Substitutions in a nanobody modelled against an ASCH domain-containing protein

The surface covered by this nanobody, on an ASCH domain-containing protein from the Terrabacteria group, combines aromatic side chains, exposed backbone and many acidic residues. All structures and outcomes here come from computation, and no affinity is measured.

Target sequence: MIISERTAQFGWEDDDGRGMRIIRMIMDGSKTATCSPMFSYTEDELAEIYANKDQIVTVIDKDERPWCNIRMLDVFETPFGDPDPRLVSGEGAGEDAEKFRQDHRLEWKDWFEEQGYALTEQMMLVAEVFELVEVAE

Starting nanobody: QVQLVESGGGLVQAGGSLRLSCAASGYNISRFRVGWYRQAPGKERELVAGISSSGSKTYYADSVKGRFTISRDNAKNTVYLQMNSLKPEDTAVYYCAARGPFPLSLEYWGQGTQVTVSS

The two are predicted to dock like this:
């Protein structure tokens, strides 16, 4: 597999293996989108995120080991309270936007509390839709 | 533009102490997890200590556990590494690195600061 200079990292120290579970979902095709609170990124990061459209991105773990390549099909903004259907289904919630919201309230709870922010329905997300291109090995 | 600047390195005798600082500008370091890394000549860079964005969780490599303490002062936009009971094996260039918790975060690196421990 050819490693791209463009990367997406899933996982961190002490994450209970969550990062690797996400990477496995990407590799088995059950995850085809990802999102983050837009305010969590710097201006330079947002510029790079939008530049990923139509590019190959290498998925890496917490130790920077490559697992697969994805192609970024689209990059867009969507409110947390009314998320784009491609994001909802790509995150594994089918058509259930409330499941999508509840999953992310749980996933992001500690970080939002640490930052002193509330995750509101008006919160803007930056979202990416992608397809699996190649698995390492 | 996010910038990280390390300071506090230098020459110290074995058994001595140093305190490294990593000052951030251009963004609020409270949104980042931060790690201290070191690289000795001819060796791979290794994570020495890490701290979560709030400071509530820390990590230490076995080789420094009990001797090094990572801490953060988010009001000063700064992360510290207190290094006690220094050994010649701790001689390296020390780098701080910061990264947000989300997949497309960039990783930001300081320029490094030299720590030399004489026997």
């Amino acid at each position: 597999m050819i490693i791209s200079e463009r990367t997406a990292q899933f996982g961190w120290e002490d994450d209970d293996g969550r990062g690797m579970r996400i990477i496995r979902m990407i590799m088995d095709g059950s995850k085809t989108a990802t999102c983050s609170p837009m305010f969590s990124y710097t201006e330079d990061e947002l510029a790079e995120i939008y530049a990923n459209k139509d590019q190959i991105v290498t998925v890496i773990d917490k130790d920077e080991r490559p697992w697969c390549n994805i192609r970024m099909l689209d990059v867009f903004e969507t409110p947390f309270g009314d998320p784009d259907p491609r994001l909802v289904s790509g995150e594994g919630a089918g058509e259930d936007a409330e499941k999508f919201r509840q999953d992310h309230r749980l996933e992001w709870k500690d970080w939002f509390e640490e930052q002193g922010y509330a995750l509101t329905e008006q919160m803007m997300l930056v979202a990416e839709v992608f397809e699996l291109v190649e698995v390492a090995e | 533009q996010v910038q990280l600047v390390e300071s506090g390195g230098g020459l110290v005798q074995a058994g001595g102490s140093l305190r490294l600082s990593c000052a951030a500008s251009g963004y609020n370091i409270s949104r980042f997890r931060v790690g201290w890394y070191r690289q000795a000549p001819g060796k791979e860079r290794e994570l020495v200590a890490g701290i979560s964005s709030s400071g509530s969780k820390t990590y230490y490599a076995d080789s420094v556990k009990g001797r090094f303490t990572i801490s953060r002062d988010n009001a000063k936009n700064t992360v510290y590494l207190q290094m006690n009971s220094l050994k010649p094996e701790d001689t390296a260039v020390y780098y701080c690195a910061a990264r947000g918790p989300f997949p497309l975060s960039l990783e930001y690196w300081g320029q490094g600061t030299q720590v030399t421990v004489s026997s």

Numbering is sequential along each chain and follows no antibody scheme. Initially, the binder's CDR3 loop covers target Gln9, Phe10, Ser36 to Tyr41, Glu45, Trp108 and Trp111, while CDR1 and CDR2 reach target Gln115 and Glu114. Each candidate is built from, and compared with, the best design so far.

Candidate 1. Phe102His is predicted to destabilize the complex greatly. The CDR3 phenylalanine lies among target Ser36, Pro37, Ser40, Tyr41, Trp108 and Trp111, whereas the histidine variant cannot be placed reliably. This largely aromatic pocket probably suits a nonpolar ring better than a polar one.

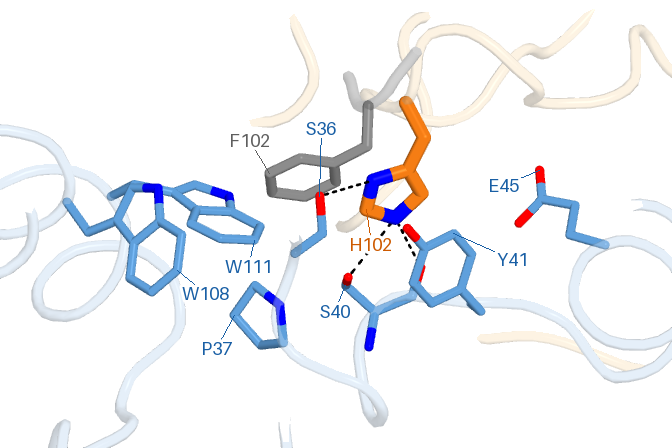
Phe102His near target Tyr41, Trp108 and Trp111, with the old side chain gray, the new one orange and target residues blue. The close-ups each come from a single predicted structure, whose polar contacts are dashed; the text counts only contacts that most of the models share.

Candidate 2. Val34Met with Tyr59His is predicted to be harmless, with no clear gain. Position 34 in CDR1 makes no consistent contact either way. In CDR2, His59 touches target Glu13 where the tyrosine had no steady partner. Neither substitution is kept.

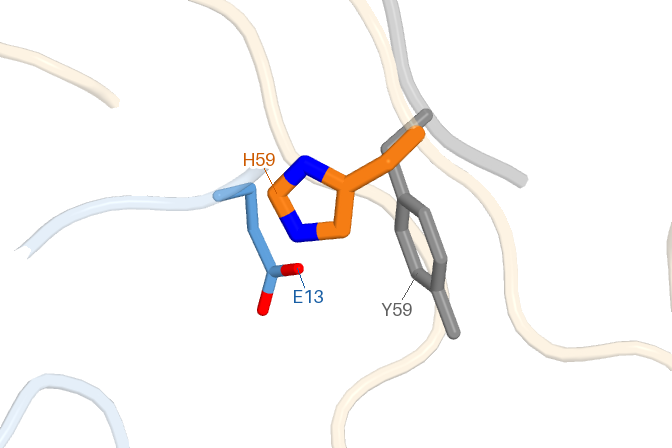
Tyr59His beside target Glu13.

Candidate 3. Leu104Gln comes out behind in the prediction. The CDR3 leucine rests against target Ala8, Tyr41, Ile49, Met72 and Glu128. Glutamine adds a hydrogen bond to Glu128 but loses Ala8 and Met72, suggesting that nonpolar contact is worth more here.

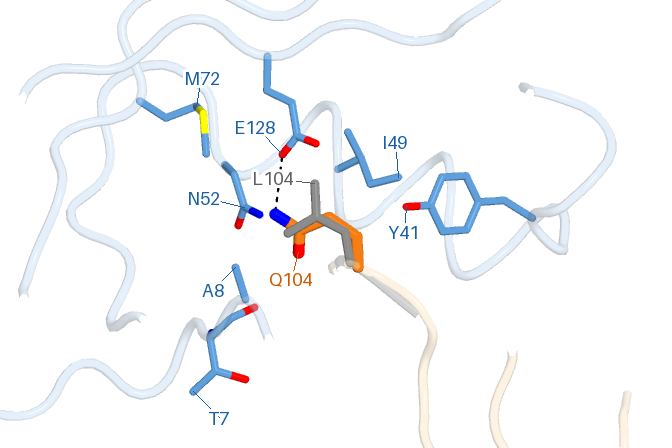
Leu104Gln among target Ala8, Tyr41, Ile49, Met72 and Glu128.

Candidate 4. Ser52Ala, Tyr59His and Leu106Pro together are computed to be favorable, and all are carried forward. Position 52 in CDR2 has no steady partner, while His59 touches target Glu13 and hydrogen-bonds to target Asp63. In CDR3, proline gives up a backbone hydrogen bond to target Glu45 but stays against Glu45 and Glu48 and adds Tyr41. It may also stiffen the loop, although its contribution is not isolated.

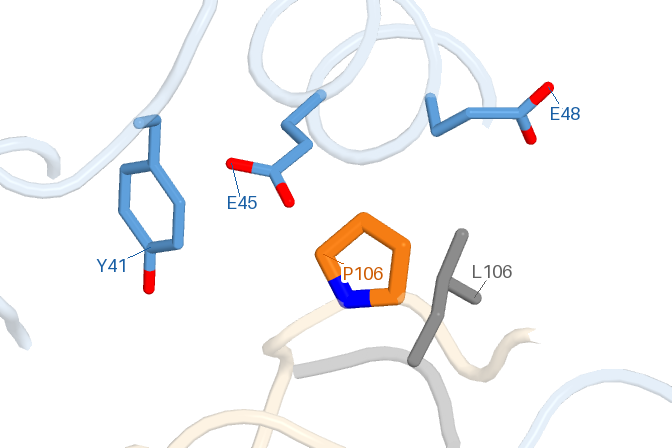
Leu106Pro beside target Tyr41, Glu45 and Glu48.

Candidate 5. Pro103Ala, Leu104Ser and Tyr108Lys, all in CDR3, fall far behind in the prediction, leaving no dependable binding geometry. Previously, Pro103 lay against target Phe10 and paired its backbone with target Gln9, Leu104 met target Ala8 and Met72, and Tyr108 hydrogen-bonded to target Glu45. Lost nonpolar bulk is a plausible cause, but the effects cannot be separated.

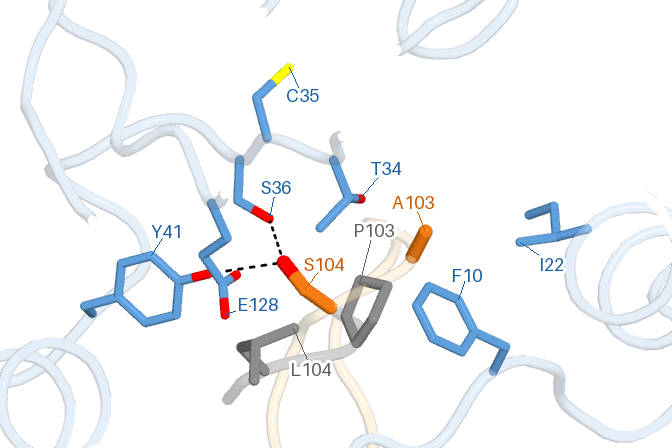
Leu104Ser and Pro103Ala near target Phe10, Tyr41 and Glu128.

Candidate 6. The CDR3 combination Phe102Trp, Pro103Leu and Ser105Val is computed to be highly unfavorable, and its placement is uncertain. Ser105 only grazed target Tyr41, but Phe102 and Pro103 sat against target Trp108 and Phe10, respectively. All the replacements are hydrophobic and larger, so crowding or an altered loop shape may be responsible.

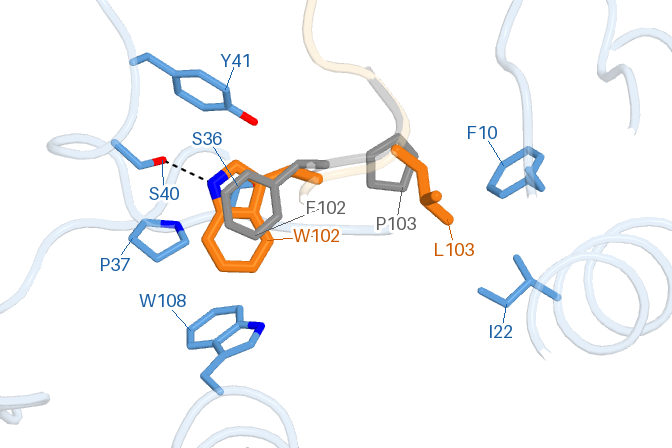
Phe102Trp and Pro103Leu near target Phe10, Pro37 and Trp108.

Candidate 7. The reversion His59Tyr leaves the prediction essentially unchanged, and histidine stays. Both rings touch target Glu13, and tyrosine trades the hydrogen bond to target Asp63 for one to Lys62. The gain in candidate 4 therefore probably owes more to Pro106, Ala52 or both.

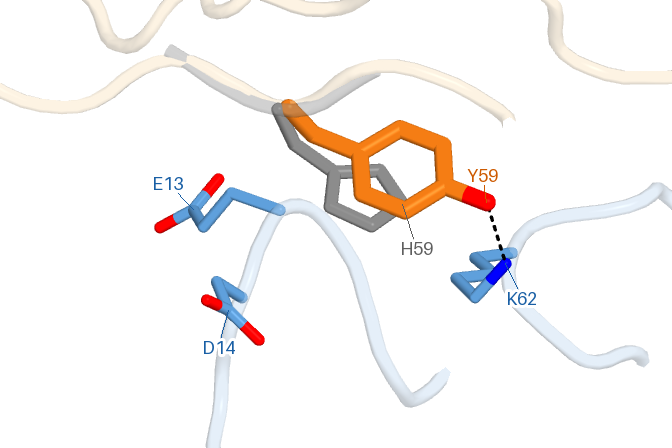
His59Tyr near target Glu13 and Lys62, with the old binder laid onto the new pose.

Candidate 8. Arg31His, Pro103Asp and Pro106Val are predicted to be very harmful together, and no trustworthy arrangement emerges. Arg31 in CDR1 had hydrogen-bonded to target Gln115, while the prolines met target Phe10 and the region around Glu45. Removing them may loosen CDR3, and aspartate puts a charge where a nonpolar ring met Phe10.

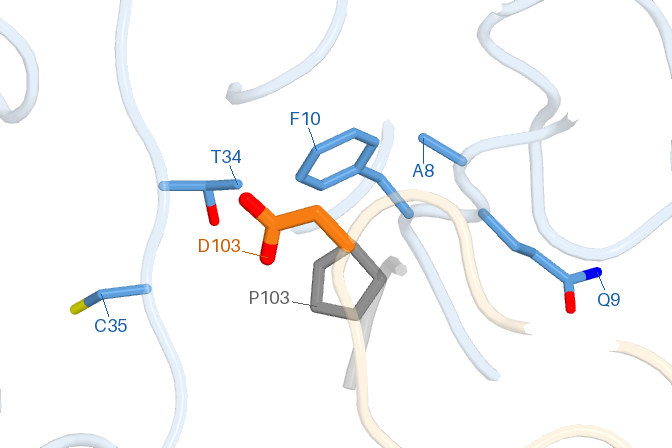
Pro103Asp near target Gln9 and Phe10, with the variant laid onto the earlier design's pose.

Candidate 9. Phe32Tyr with Gly100Lys is predicted to stabilize the complex, and both are carried forward. Neither original residue engaged the target steadily. Tyr32 in CDR1 now hydrogen-bonds to target Glu45. Lys100 in CDR3 forms a salt bridge with the same glutamate, lies along target Ser40 and Tyr41, and hydrogen-bonds to the Ser40 backbone. A hydroxyl and a positive charge both complement a carboxylate, so either could contribute.

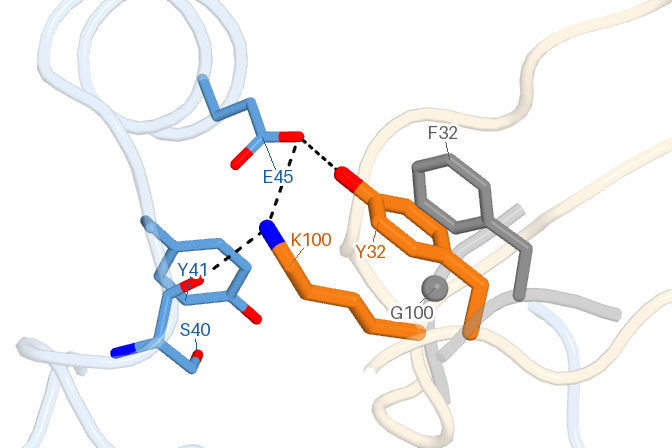
Gly100Lys and Phe32Tyr with target Ser40, Tyr41 and Glu45.

Candidate 10. Arg31Tyr, Ser54Gly and Phe102Val come out far behind in the prediction. Tyr31 keeps contact with target Trp111 and Gln115 and adds Phe39 and Tyr117, but Gly54 in CDR2 loses the serine's backbone hydrogen bond to target Glu114. Val102 retains target Trp111 while losing Ser36, Pro37 and Trp108. An underfilled pocket likely explains part of the decline.

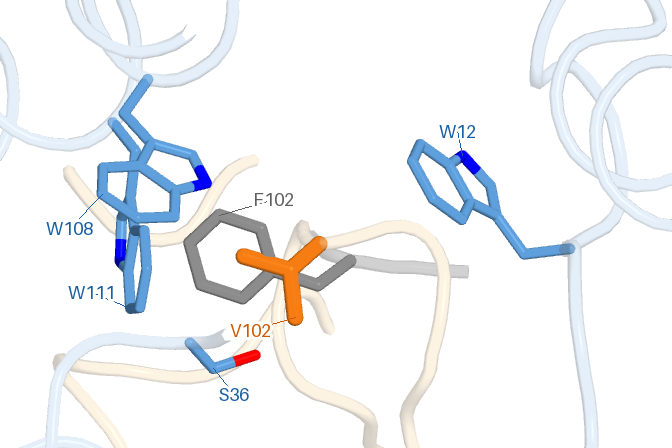
Phe102Val near target Ser36, Trp108 and Trp111, with the old binder laid onto the new pose.

Candidate 11. Asn28Gly is predicted to be helpful and is carried forward. Neither residue at this CDR1 position has a steady target partner, so direct contacts do not explain the gain. Nearby, binder Arg31 acquires a hydrogen bond to the backbone of target Phe39, perhaps because glycine lets the loop settle differently.

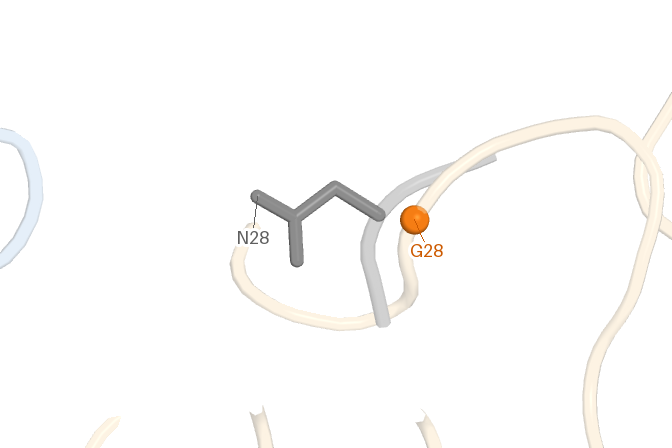
Asn28Gly, with no target residue close enough to be drawn.

Candidate 12. Lys100Arg with Tyr108Val is computed to be unfavorable. Arginine preserves the lysine's interactions with target Ser40, Tyr41 and Glu45, whereas valine loses the tyrosine's hydrogen bond to Glu45. Binder Arg31 also lets go of the target backbone at Phe39 and Ser40. Position 108 is the likelier cause, although the pair is not separated.

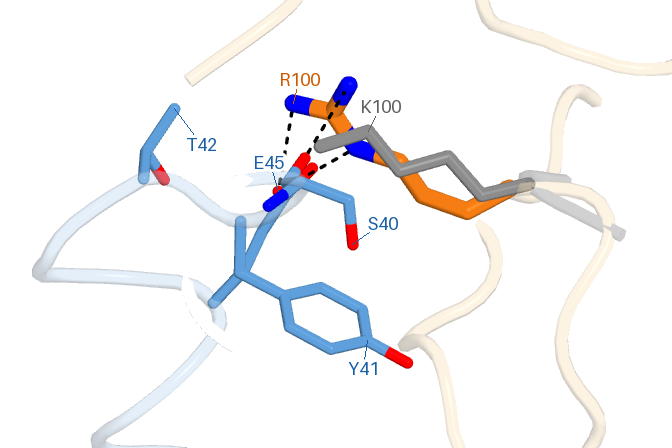
Lys100Arg with target Ser40, Tyr41 and Glu45.

Candidate 13. Ser30Asn, Gly50Leu and Phe102Leu are predicted to destabilize the complex severely. Asn30 in CDR1 keeps the backbone hydrogen bond to target Gln115, and Leu50 in CDR2 makes fuller contact with target Glu13. Leu102 touches target Ser36, Tyr41 and Trp111 but misses Pro37 and Trp108, and binder Arg31 loses Trp111. A branched side chain may be a poor substitute for the flat ring, though the other substitutions could share the cost.

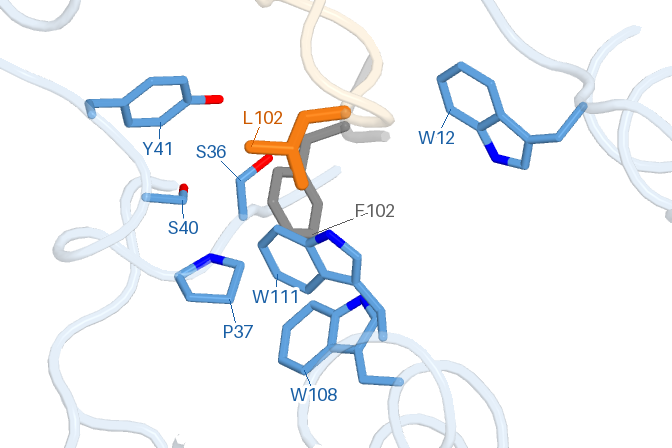
Phe102Leu among target Ser36, Pro37, Trp108 and Trp111.

Candidate 14. Ala52Ser, Lys100Gly and Glu107Ala together are predicted to be harmful. Position 52 loses a faint contact with target Glu13. Ala107 in CDR3 removes a negative charge near target Glu64, which now forms a salt bridge with binder Arg99. Gly100, however, forfeits the lysine's contacts with target Ser40, Tyr41 and Glu45, a loss that probably outweighs that relief.

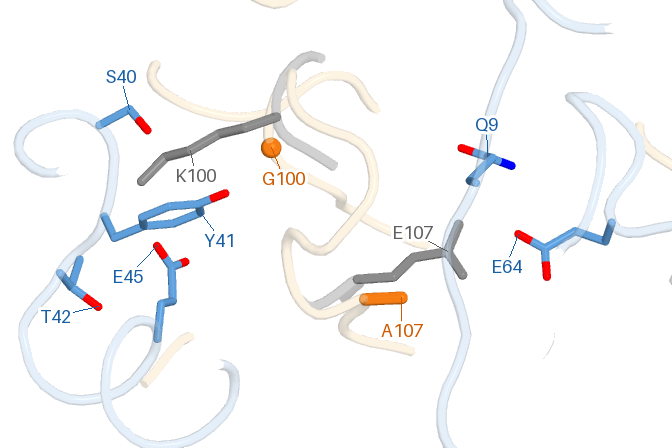
Lys100Gly and Glu107Ala near target Ser40, Glu45 and Glu64.

Candidate 15. Tyr108Glu comes out behind in the prediction. The hydrogen bond to target Glu45 disappears, and the new carboxylate sits near target Glu48. Both the lost bond and charge repulsion probably count against it.

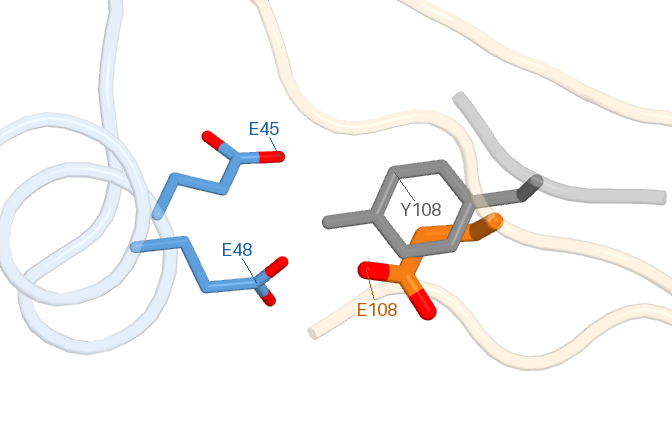
Tyr108Glu near target Glu45 and Glu48.

Candidate 16. Arg31Ala, Arg33Val and Phe102Asn are computed to be strongly unfavorable, and the model cannot settle on a complex. Arg31 had hydrogen-bonded to target Tyr117 and the backbone of Phe39 and Ser40, while Arg33, also in CDR1, lay against target Trp12 and formed a salt bridge with Glu13. Shortening both and putting a small polar residue in the aromatic pocket probably removes several anchors at once.

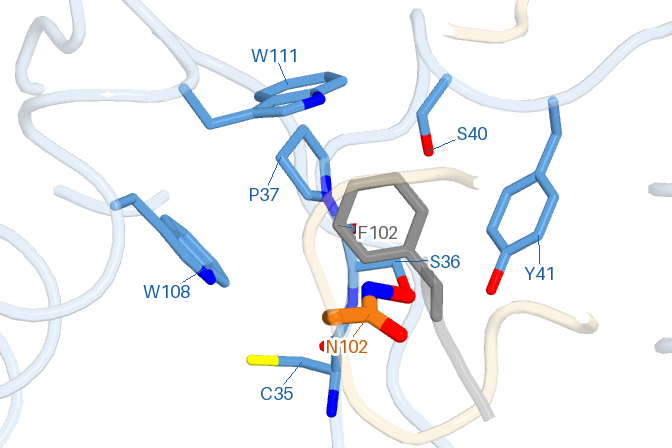
Phe102Asn near target Pro37, Trp108 and Trp111.

The best design overall is candidate 11, which carries Asn28Gly, Phe32Tyr, Ser52Ala, Tyr59His, Gly100Lys and Leu106Pro. It comes out far ahead of the start in the prediction, with a confidently modelled interface.

Final nanobody: QVQLVESGGGLVQAGGSLRLSCAASGYGISRYRVGWYRQAPGKERELVAGIASSGSKTHYADSVKGRFTISRDNAKNTVYLQMNSLKPEDTAVYYCAARKPFPLSPEYWGQGTQVTVSS

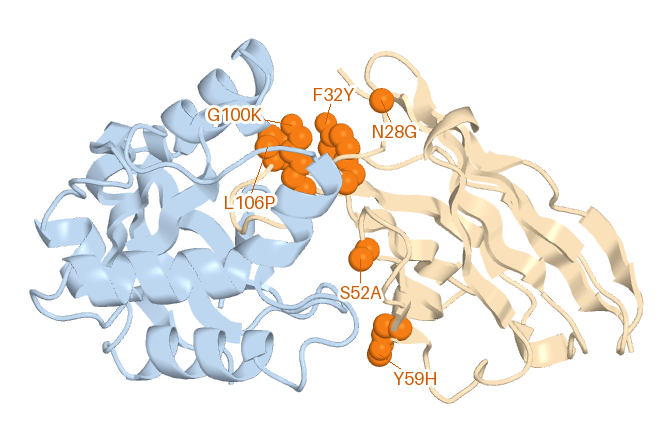
The whole final complex, with the target pale blue, the binder pale orange and side chains that differ from the start as orange spheres.

The predictions favor a nonpolar CDR3 core: Phe102 against target Pro37, Trp108 and Trp111, Pro103 against target Phe10, and Leu104 against target Ala8 and Met72. Every candidate replacing one of these falls behind, although only Phe102His and Leu104Gln are tested alone.

Around that core, they favor hydrogen-bond donors and positive charge, with binder Tyr32, Lys100 and Tyr108 converging on target Glu45. Binder Arg31 and Arg33 supply long polar side chains to the target's backbone and Glu13, though neither is tested alone. Gly28 appears to help indirectly, Pro106 belongs to a favorable combination, and position 59 accepts histidine or tyrosine. The changes to avoid, by these predictions, are polar residues in the core, a differently sized side chain at position 102, and negative charge at position 108 beside target Glu45 and Glu48.